# Tuning a nanobody against a Cellvibrio acetyltransferase

The starting design is a 119-residue nanobody modelled against a GNAT family N-acetyltransferase from an unclassified Cellvibrio, or possibly one domain of it. All structures and outcomes here come from computation, not experiment.

Target sequence: MKIRTASLSELLILHNQIDELSPIANSDYFAERIGDKIYLALVAEIEGVLVGYKLGYWLTESIFYSWLGGVHPTHRKKGIAKQLLLEQERQVFEAGGTEVRVKSMNQFRSMLLLLIAQEYEITGTEMMQGQDIKILFSKHFNKKERANPLIRESTHEIT

Starting nanobody: QVQLVESGGGLVQAGGSLRLSCAASGIISNVREMGWYRQAPGKERELVAGIFTGSGNTYYADSVKGRFTISRDNAKNTVYLQMNSLKPEDTAVYYCAADRDLDFWWDYWGQGTQVTVSS

In silico complex, binder last:
Amino acid sequence: MKIRTASLSELLILHNQIDELSPIANSDYFAERIGDKIYLALVAEIEGVLVGYKLGYWLTESIFYSWLGGVHPTHRKKGIAKQLLLEQERQVFEAGGTEVRVKSMNQFRSMLLLLIAQEYEITGTEMMQGQDIKILFSKHFNKKERANPLIRESTHEIT
Amino acid sequence: QVQLVESGGGLVQAGGSLRLSCAASGIISNVREMGWYRQAPGKERELVAGIFTGSGNTYYADSVKGRFTISRDNAKNTVYLQMNSLKPEDTAVYYCAADRDLDFWWDYWGQGTQVTVSS
């Protein structure tokens, strides 16, 4: 399995193959939602076939929002969602990120389990109409965990 | 809180037109997107059109492109759906929705208005 960056057009094709996700008519939807923010688009690939994706964008220089993702129905329960999340976290950390934010809901049980298992913390909820809630998750990175040599040099004198 | 009230549904012959309205009230200053969904009997609710409240940019489902137009009147906090060249397949309950955070989930929904297109 290979994880790589991808175009928004590649993500759209895969997104629309995932039955649980509402279809998106065209890639203009992504452009309007992301706006001028810096984004990271990842795909998982098995023998040249795209099987999963993850899409997020920076809210600030240090805070990344993990917005959308999914795994093709034929390739679920193979750890693909976990590997995509770990690669997103790695790239966010290497780019200087200190926090990844995610939103989910009670109905997405597999995503909730993955986030908890990957040490995301519940930071709150947002009320929706009818008492439904969005569940807010956050994971913080600290500079002691970075593998970036330049960051290590800057933190070497912490007393 | 945001309240959404739809109006303008009804019975219309194929090839006809209707204009739906969605009046938004309450704490609307943080609404970032509004849209229309529809649900036919025995089907899942599906996106029809959306509009971003800041840029005014719009998007449409392929099934309605060129026939439907979403627009917004900022002064009245009202979103419209102009539906032209209606087909029997457009028969559904039409729901207005609003979102604060641009997060793929809609925070508020109206009660819906019935649109029936006869052949």
């Amino acid at each position: 399995m290979k994880i790589r960056t991808a175009s928004l057009s590649e993500l759209l094709i895969l997104h629309n193959q995932i039955d649980e996700l509402s279809p998106i008519a065209n890639s203009d939807y992504f452009a309007e939602r992301i706006g001028d923010k810096i984004y990271l688009a990842l795909v998982a690939e098995i023998e040249g076939v795209l099987v999963g994706y993850k899409l997020g964008y920076w809210l600030t220089e240090s805070i990344f929002y993990s917005w959308l993702g999914g795994v093709h129905p034929t390739h679920r329960k193979k750890g693909i969602a976990k590997q995509l999340l770990l690669e997103q976290e790695r790239q966010v950390f290497e780019a200087g990120g200190t926090e990844v934010r995610v939103k989910s809901m009670n109905q997405f049980r597999s995503m909730l389990l993955l986030l908890i298992a990957q040490e995301y913390e519940i930071t709150g909820t947002e009320m929706m109409q009818g008492q439904d809630i969005k569940i807010l998750f956050s994971k913080h990175f600290n500079k002691k965990e970075r593998a970036n040599p330049l960051i290590r040099e800057s933190t070497h004198e912490i007393t | 809180q945001v309240q959404l009230v739809e109006s303008g549904g009804g019975l219309v012959q194929a090839g006809g037109s209707l204009r739906l309205s969605c009046a938004a009230s309450g704490i609307i200053s943080n609404v970032r997107e509004m849209g229309w969904y529809r649900q036919a009997p025995g089907k899942e609710r599906e996106l029809v059109a959306g509009i971003f409240t800041g840029s005014g940019n719009t998007y449409y489902a392929d099934s309605v492109k060129g026939r439907f137009t979403i627009s917004r009147d900022n002064a009245k906090n009202t979103v419209y759906l102009q539906m032209n060249s209606l087909k029997p397949e457009d028969t559904a309950v039409y729901y207005c929705a609003a979102d604060r955070d641009l997060d793929f989930w809609w925070d508020y929904w109206g009660q819906g208005t019935q649109v029936t297109v006869s052949s």

Numbering is sequential along each chain, not by antibody convention. The nanobody's CDR3 makes most of the contacts: its aspartates pair with target Lys103, Lys134 and Arg33, while its Phe104 and Trp105 rest on separate patches. CDR1 and CDR2 meet the target helix carrying Tyr29, Glu32 and Arg33. Each round alters the baseline, the best nanobody so far.

## Round 1

Problem: What do p.Phe52Tyr, p.Thr53Pro and p.Leu102Phe do to predicted affinity?

Solution: They leave it about the same, and the baseline stays. Binder Tyr52 keeps target Glu32 but loses Arg33, and position 53 still has no steady contact. Binder Phe102 packs on target Arg33, but its backbone hydrogen bond moves from there to Trp67. Small gains and losses in CDR2 may cancel.

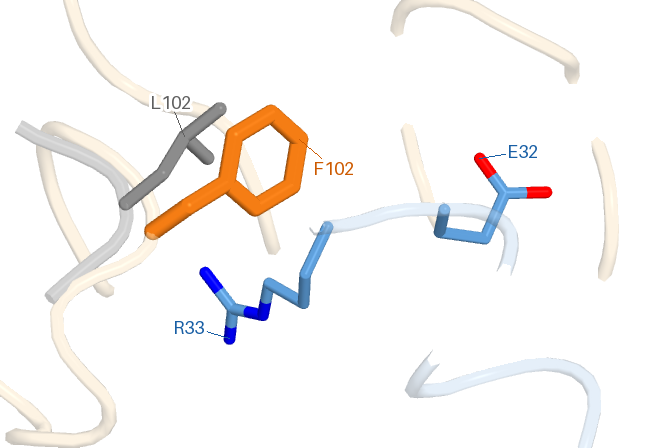
The p.Leu102Phe site with target Glu32 and Arg33, showing the old side chain in gray, the new in orange and target residues in blue. Only one of the repeated predictions is pictured each time, with dashes for its possible hydrogen bonds; the description keeps to bonds found in a majority of the models.

## Round 2

Problem: Is the p.Phe104Pro, p.Trp105Asp variant a weaker or stronger predicted partner?

Solution: Weaker, it appears, and it cannot be placed reliably. Binder Phe104 lay against target His15, Ser22, Ile24, Tyr29 and Leu68, and binder Trp105 against target Lys103, Ser104, Met105, Phe108 and Lys134. Removing both rings probably sacrifices much nonpolar contact.

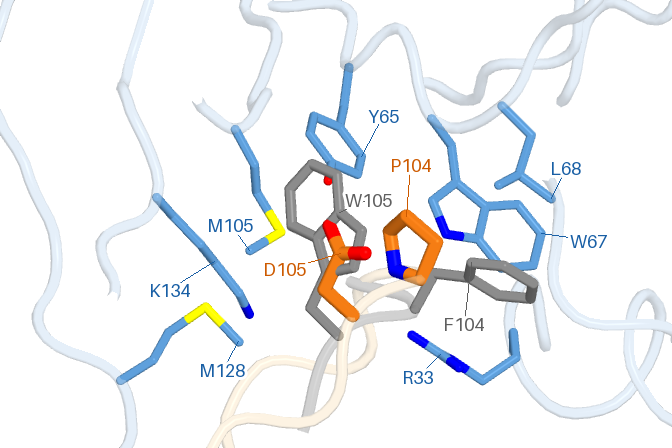
The p.Phe104Pro and p.Trp105Asp sites with target Trp67, Leu68 and Met105.

## Round 3

Problem: Is predicted binding preserved, improved or reduced following p.Asp103Asn and p.Phe104Ser?

Solution: Reduced, with no trustworthy pose. Asparagine lacks the charge that paired binder Asp103 with target Lys103 and Lys134, and serine offers little to the target's Ile24 and Tyr29 patch. Either loss could be responsible.

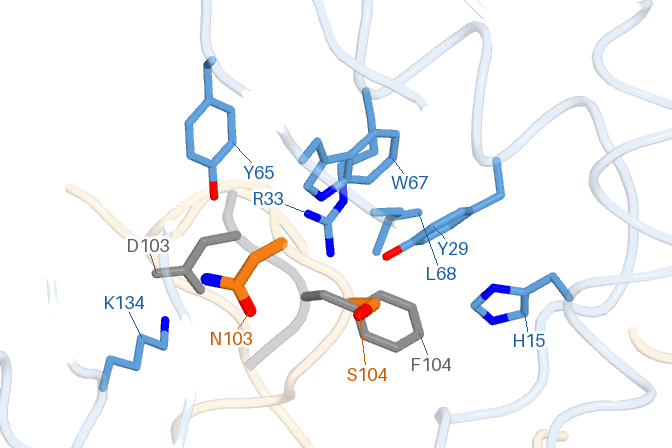
The p.Asp103Asn and p.Phe104Ser sites with target His15, Tyr29 and Lys134.

## Round 4

Problem: Judge the p.Arg100His, p.Asp107Glu variant: does predicted binding drop?

Solution: Yes, it drops, and the placement is uncertain. Binder Arg100 hydrogen-bonded to the target's Met127 backbone, which the shorter histidine may not reach. Binder Asp107 bonded to target Gln129, backbone to backbone, and paired with Lys134. Glutamate keeps the charge but may hold it too far out.

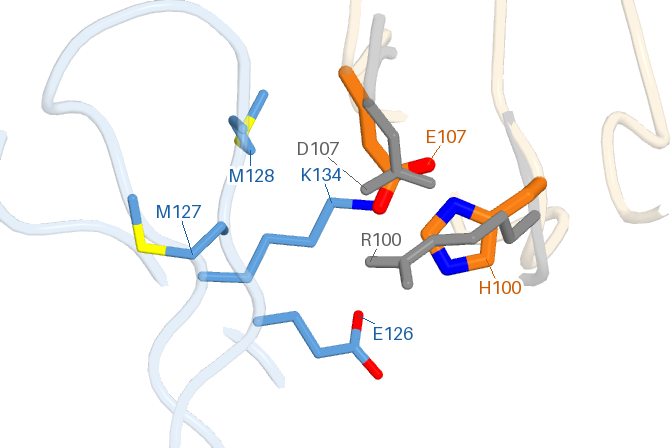
The p.Asp107Glu and p.Arg100His sites with target Glu126, Met127 and Lys134.

## Round 5

Problem: Evaluate p.Phe52Tyr with p.Asp103Pro: better, worse or equivalent in the model?

Solution: Much worse, without a dependable pose. Binder Tyr52 was tolerated in round 1, so suspicion falls on Pro103. It cannot form the aspartate's salt bridges to target Lys103 and Lys134, and it constrains the CDR3 backbone.

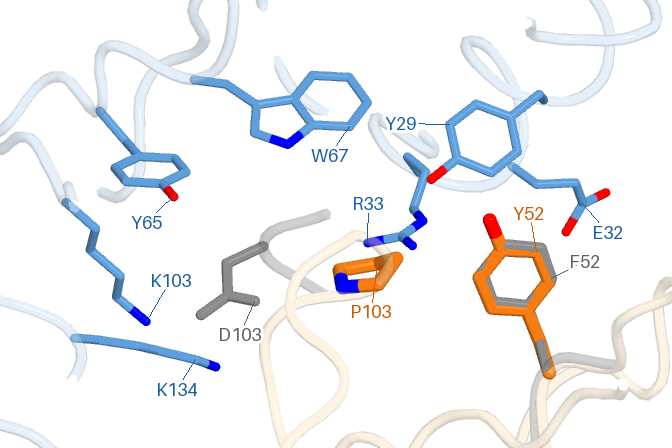
The p.Asp103Pro and p.Phe52Tyr variant laid onto the baseline pose, with target Glu32, Lys103 and Lys134.

## Round 6

Problem: How does the p.Phe104Val, p.Tyr108Leu variant compare with the baseline in predicted affinity?

Solution: It falls short, and its position is unresolved. Binder Tyr108 only grazed target Gln129, whereas binder Phe104 spanned a broad patch. Valine is nonpolar too, but may be too short to cover it.

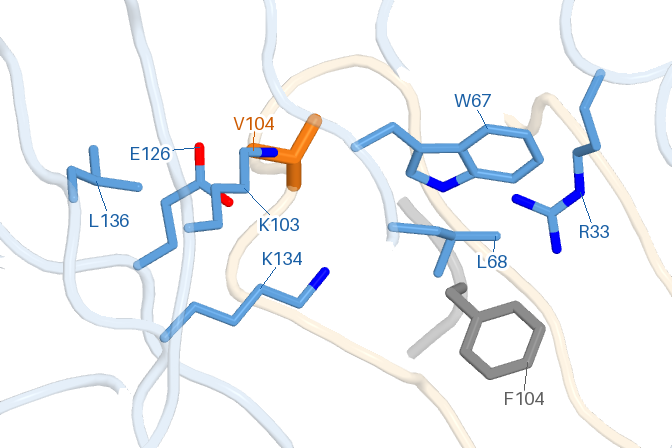
The p.Phe104Val site laid onto the baseline pose, with target Arg33, Trp67 and Leu68.

## Round 7

Problem: What do p.Glu33Leu, p.Phe52Tyr and p.Thr53Pro do to predicted affinity?

Solution: They raise it greatly, and all three enter the baseline. In CDR1, binder position 33 trades a salt bridge with target Arg33 for packing on target Ile24. The pose shifts, bringing framework Leu47 onto that isoleucine too, and binder Arg32 against target Arg33 despite their like charges. Binder Tyr52 packs on target Glu32, while Pro53 makes no steady contact.

A nonpolar cluster around target Ile24 plausibly outweighs the lost ion pair. The two CDR2 substitutions brought no gain in round 1, which points to binder Leu33, though it is never tested alone.

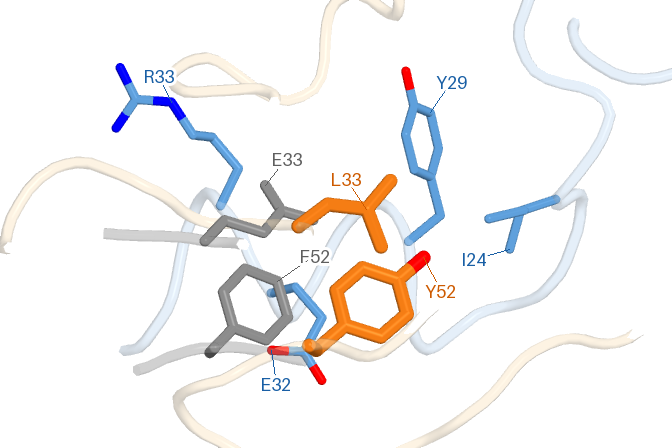
The p.Phe52Tyr and p.Glu33Leu sites with target Ile24, Tyr29, Glu32 and Arg33.

## Round 8

Problem: Is the p.Phe104Leu, p.Tyr108Phe variant a weaker or stronger predicted partner?

Solution: Stronger, it appears, and both substitutions carry forward. Binder Leu104 retains target Ser22, Ile24 and Tyr29 but gives up Pro23, which binder Tyr59 picks up. Binder Leu102 gains packing on target Tyr29. Binder position 108, which merely brushed target Met127 and Gln129, now rests on Met128, a suitable partner for a nonpolar ring. Either substitution could supply the gain.

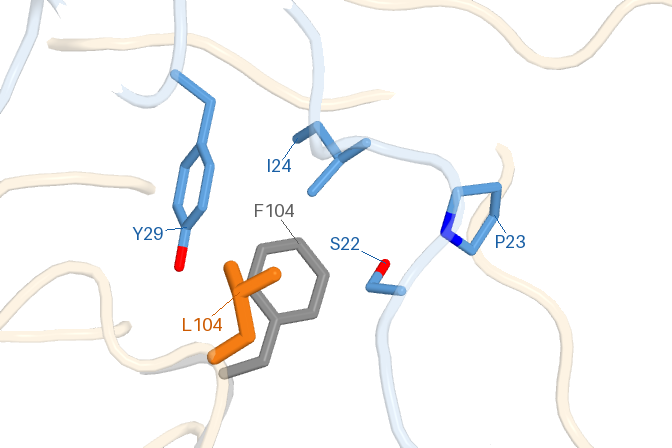
The p.Phe104Leu site with target Ser22, Pro23, Ile24 and Tyr29.

## Round 9

Problem: Is predicted binding preserved, improved or reduced following p.Leu102Phe and p.Trp105Asp?

Solution: Sharply reduced, and no convincing pose emerges. Binder Leu102 nestled among target Tyr29, Glu32, Arg33 and Trp67. Phenylalanine was tolerated there in round 1, albeit before the pose shifted. The likelier cause is binder Asp105, which replaces a large ring with a small charged group at the target's Met105 and Phe108 patch.

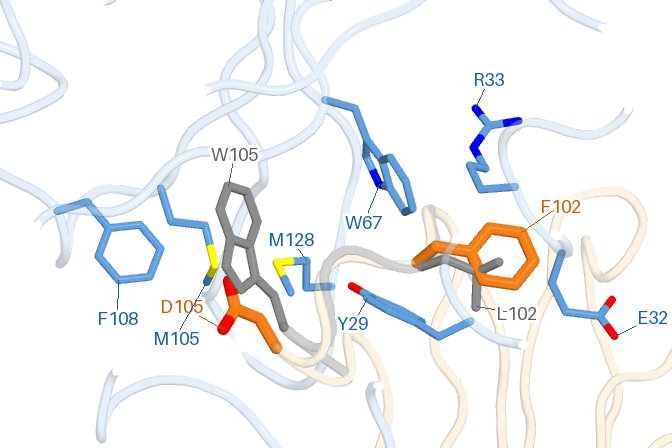
The p.Leu102Phe and p.Trp105Asp variant laid onto the baseline pose, with target Tyr29, Trp67, Met105 and Phe108.

## Round 10

Problem: Judge the p.Gly50Phe, p.Leu102Ile variant: does predicted binding drop?

Solution: Yes, it drops. Binder Gly50 lay just beside target Ile24, but Phe50 finds no steady partner, and binder Leu33 and Leu47 both lose that isoleucine. The added bulk may disturb the cluster. Binder Ile102 also loses target Trp67 and the backbone bond to Tyr29. New CDR2 packing on target Asp28 evidently does not compensate.

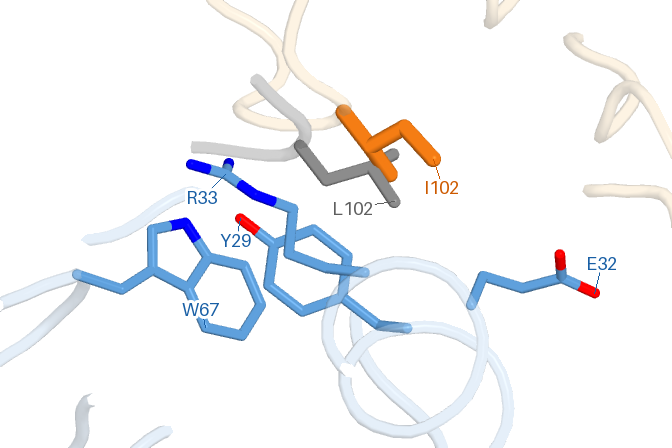
The p.Leu102Ile site with target Tyr29, Glu32, Arg33 and Trp67.

## Round 11

Problem: Evaluate p.Asp103Glu with p.Trp106Ser: better, worse or equivalent in the model?

Solution: Much worse, with no reliable placement. Binder Asp103 paired with target Lys134, and glutamate keeps that charge. Binder Trp106 hardly met target Met128. These contacts do not explain so large a fall, though the tryptophan might support the loop's shape.

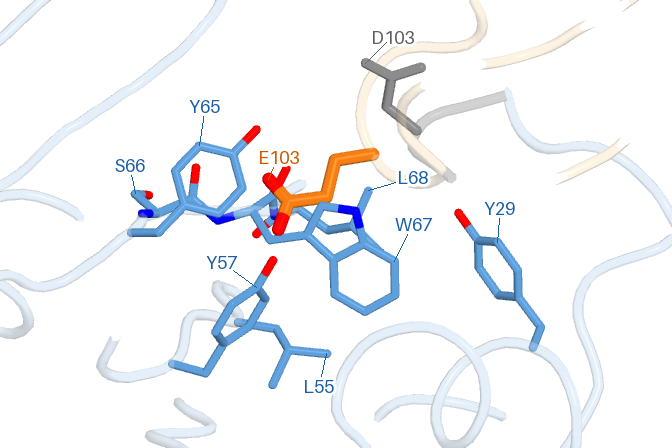
The p.Asp103Glu site laid onto the baseline pose, with target Tyr29, Tyr65 and Trp67.

## Round 12

Problem: How does the p.Tyr59Leu, p.Asp101Gln, p.Leu102Thr variant compare with the baseline in predicted affinity?

Solution: It falls far short, and its pose is uncertain. Binder Tyr59 covered target Pro23 and Ile24, while binder Asp101 paired with target Lys103 and Lys134. Glutamine removes that charge, and threonine offers less nonpolar surface to target Tyr29 and Trp67. All three may contribute.

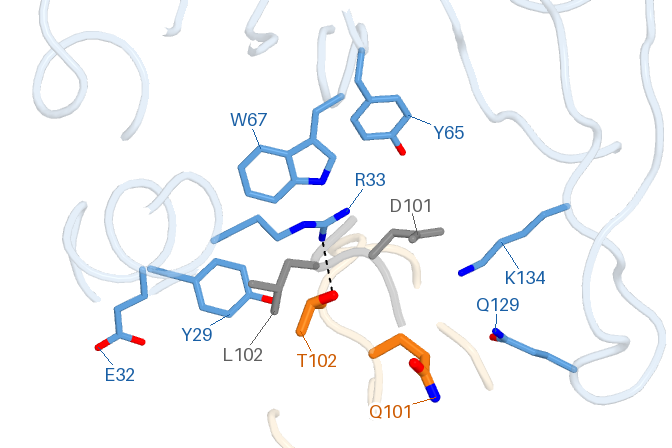
The p.Leu102Thr and p.Asp101Gln sites with target Tyr29, Trp67 and Lys134.

## Round 13

Problem: What do p.Tyr52His, p.Asp101Trp and p.Asp107Glu do to predicted affinity?

Solution: They reduce it greatly, leaving no credible pose. Binder Tyr52 packed on target Glu32, and both aspartates paired with target Lys134. A bulky, neutral tryptophan seems ill suited to that charged site, and binder Glu107 also featured in round 4's decline. No single cause is isolated.

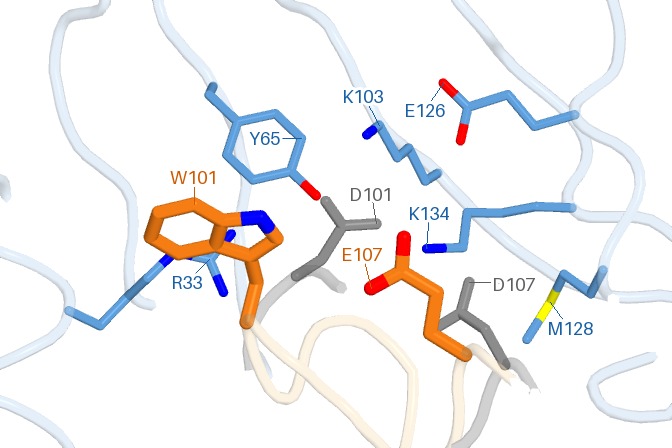
The p.Asp101Trp and p.Asp107Glu sites with target Lys103, Glu126 and Lys134.

## Round 14

Problem: Is the p.Leu104Val, p.Trp106Val variant a weaker or stronger predicted partner?

Solution: Much weaker, it appears. Binder Val104 touches target Leu21 and Ser22 but loses Ile24 and Tyr29, again suggesting insufficient reach. Binder position 106 still only skims target Met128, yet neighboring Trp105 loses target Lys103 and Ser104, so the loop may be seated differently.

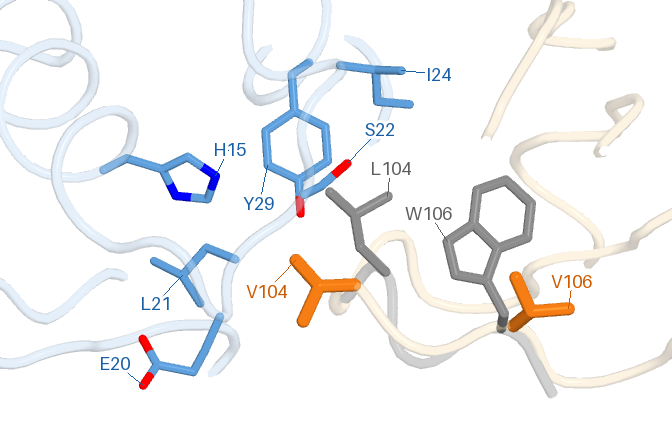
The p.Leu104Val and p.Trp106Val sites with target Leu21, Ser22, Ile24 and Tyr29.

## Round 15

Problem: Is predicted binding preserved, improved or reduced following p.Asp101Gln, p.Leu102Glu and p.Trp105Met?

Solution: Heavily reduced, and the variant cannot be placed with confidence. Binder Gln101 lacks the charge for the target lysines, Glu102 introduces an acid where leucine packed on target Tyr29 and Glu32, and Met105 lacks tryptophan's broad face. Any of these could hurt.

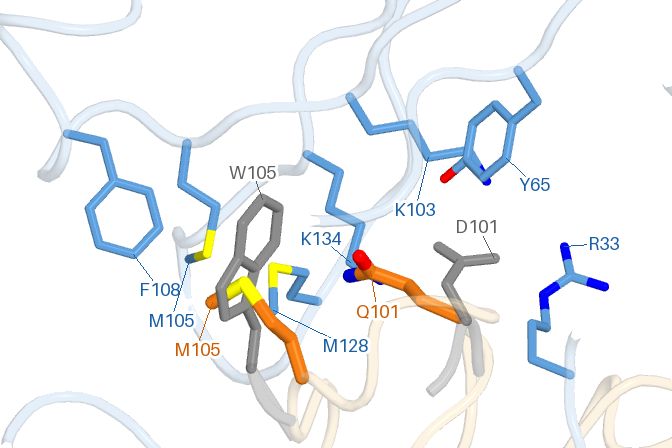
The p.Asp101Gln and p.Trp105Met variant laid onto the baseline pose, with target Lys103, Met105, Phe108 and Lys134.

## Round 16

Problem: Judge the p.Leu104Phe, p.Trp105Phe, p.Phe108Gln variant: does predicted binding drop?

Solution: Yes, steeply. Binder Phe104 keeps leucine's partners, but binder Phe105 exchanges target Lys103 for Met128, and binder Gln108 leaves Met128 for Gln129. Binder Arg100 also loses its salt bridge to target Glu126 and its bond to the Met127 backbone. A looser hold on this strand may explain the fall.

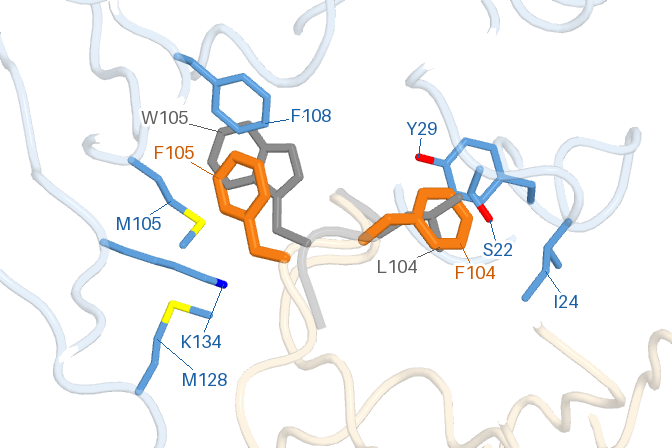
The p.Trp105Phe and p.Leu104Phe sites with target Ile24, Tyr29, Met105 and Met128.

## What this target wants

The best design comes from round 8 and carries p.Glu33Leu, p.Phe52Tyr, p.Thr53Pro, p.Phe104Leu and p.Tyr108Phe. It is predicted to bind far better than the start, with moderate confidence in the interface.

Final nanobody: QVQLVESGGGLVQAGGSLRLSCAASGIISNVRLMGWYRQAPGKERELVAGIYPGSGNTYYADSVKGRFTISRDNAKNTVYLQMNSLKPEDTAVYYCAADRDLDLWWDFWGQGTQVTVSS

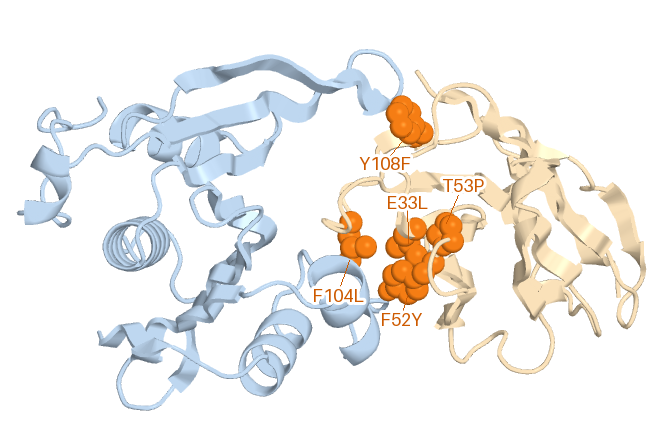
The whole final complex, with the target pale blue, the binder pale orange and side chains that differ from the start as orange spheres.

The predictions favor nonpolar cover for target Ile24 and Tyr29, supplied by binder Leu33, Leu47, Tyr59, Leu102 and Leu104. They favor binder Trp105 against target Met105 and Phe108, and binder Phe108 against target Met128. Aspartates at binder positions 101, 103 and 107 suit the target's Lys103 and Lys134 site, while binder Arg100 reaches target Glu126 and CDR2 meets target Glu32.

Since substitutions always come in groups, the cautions are inferences. The predictions discourage short side chains at binder position 104, bulk at 50, replacing either CDR3 tryptophan, and neutralizing or lengthening those three aspartates.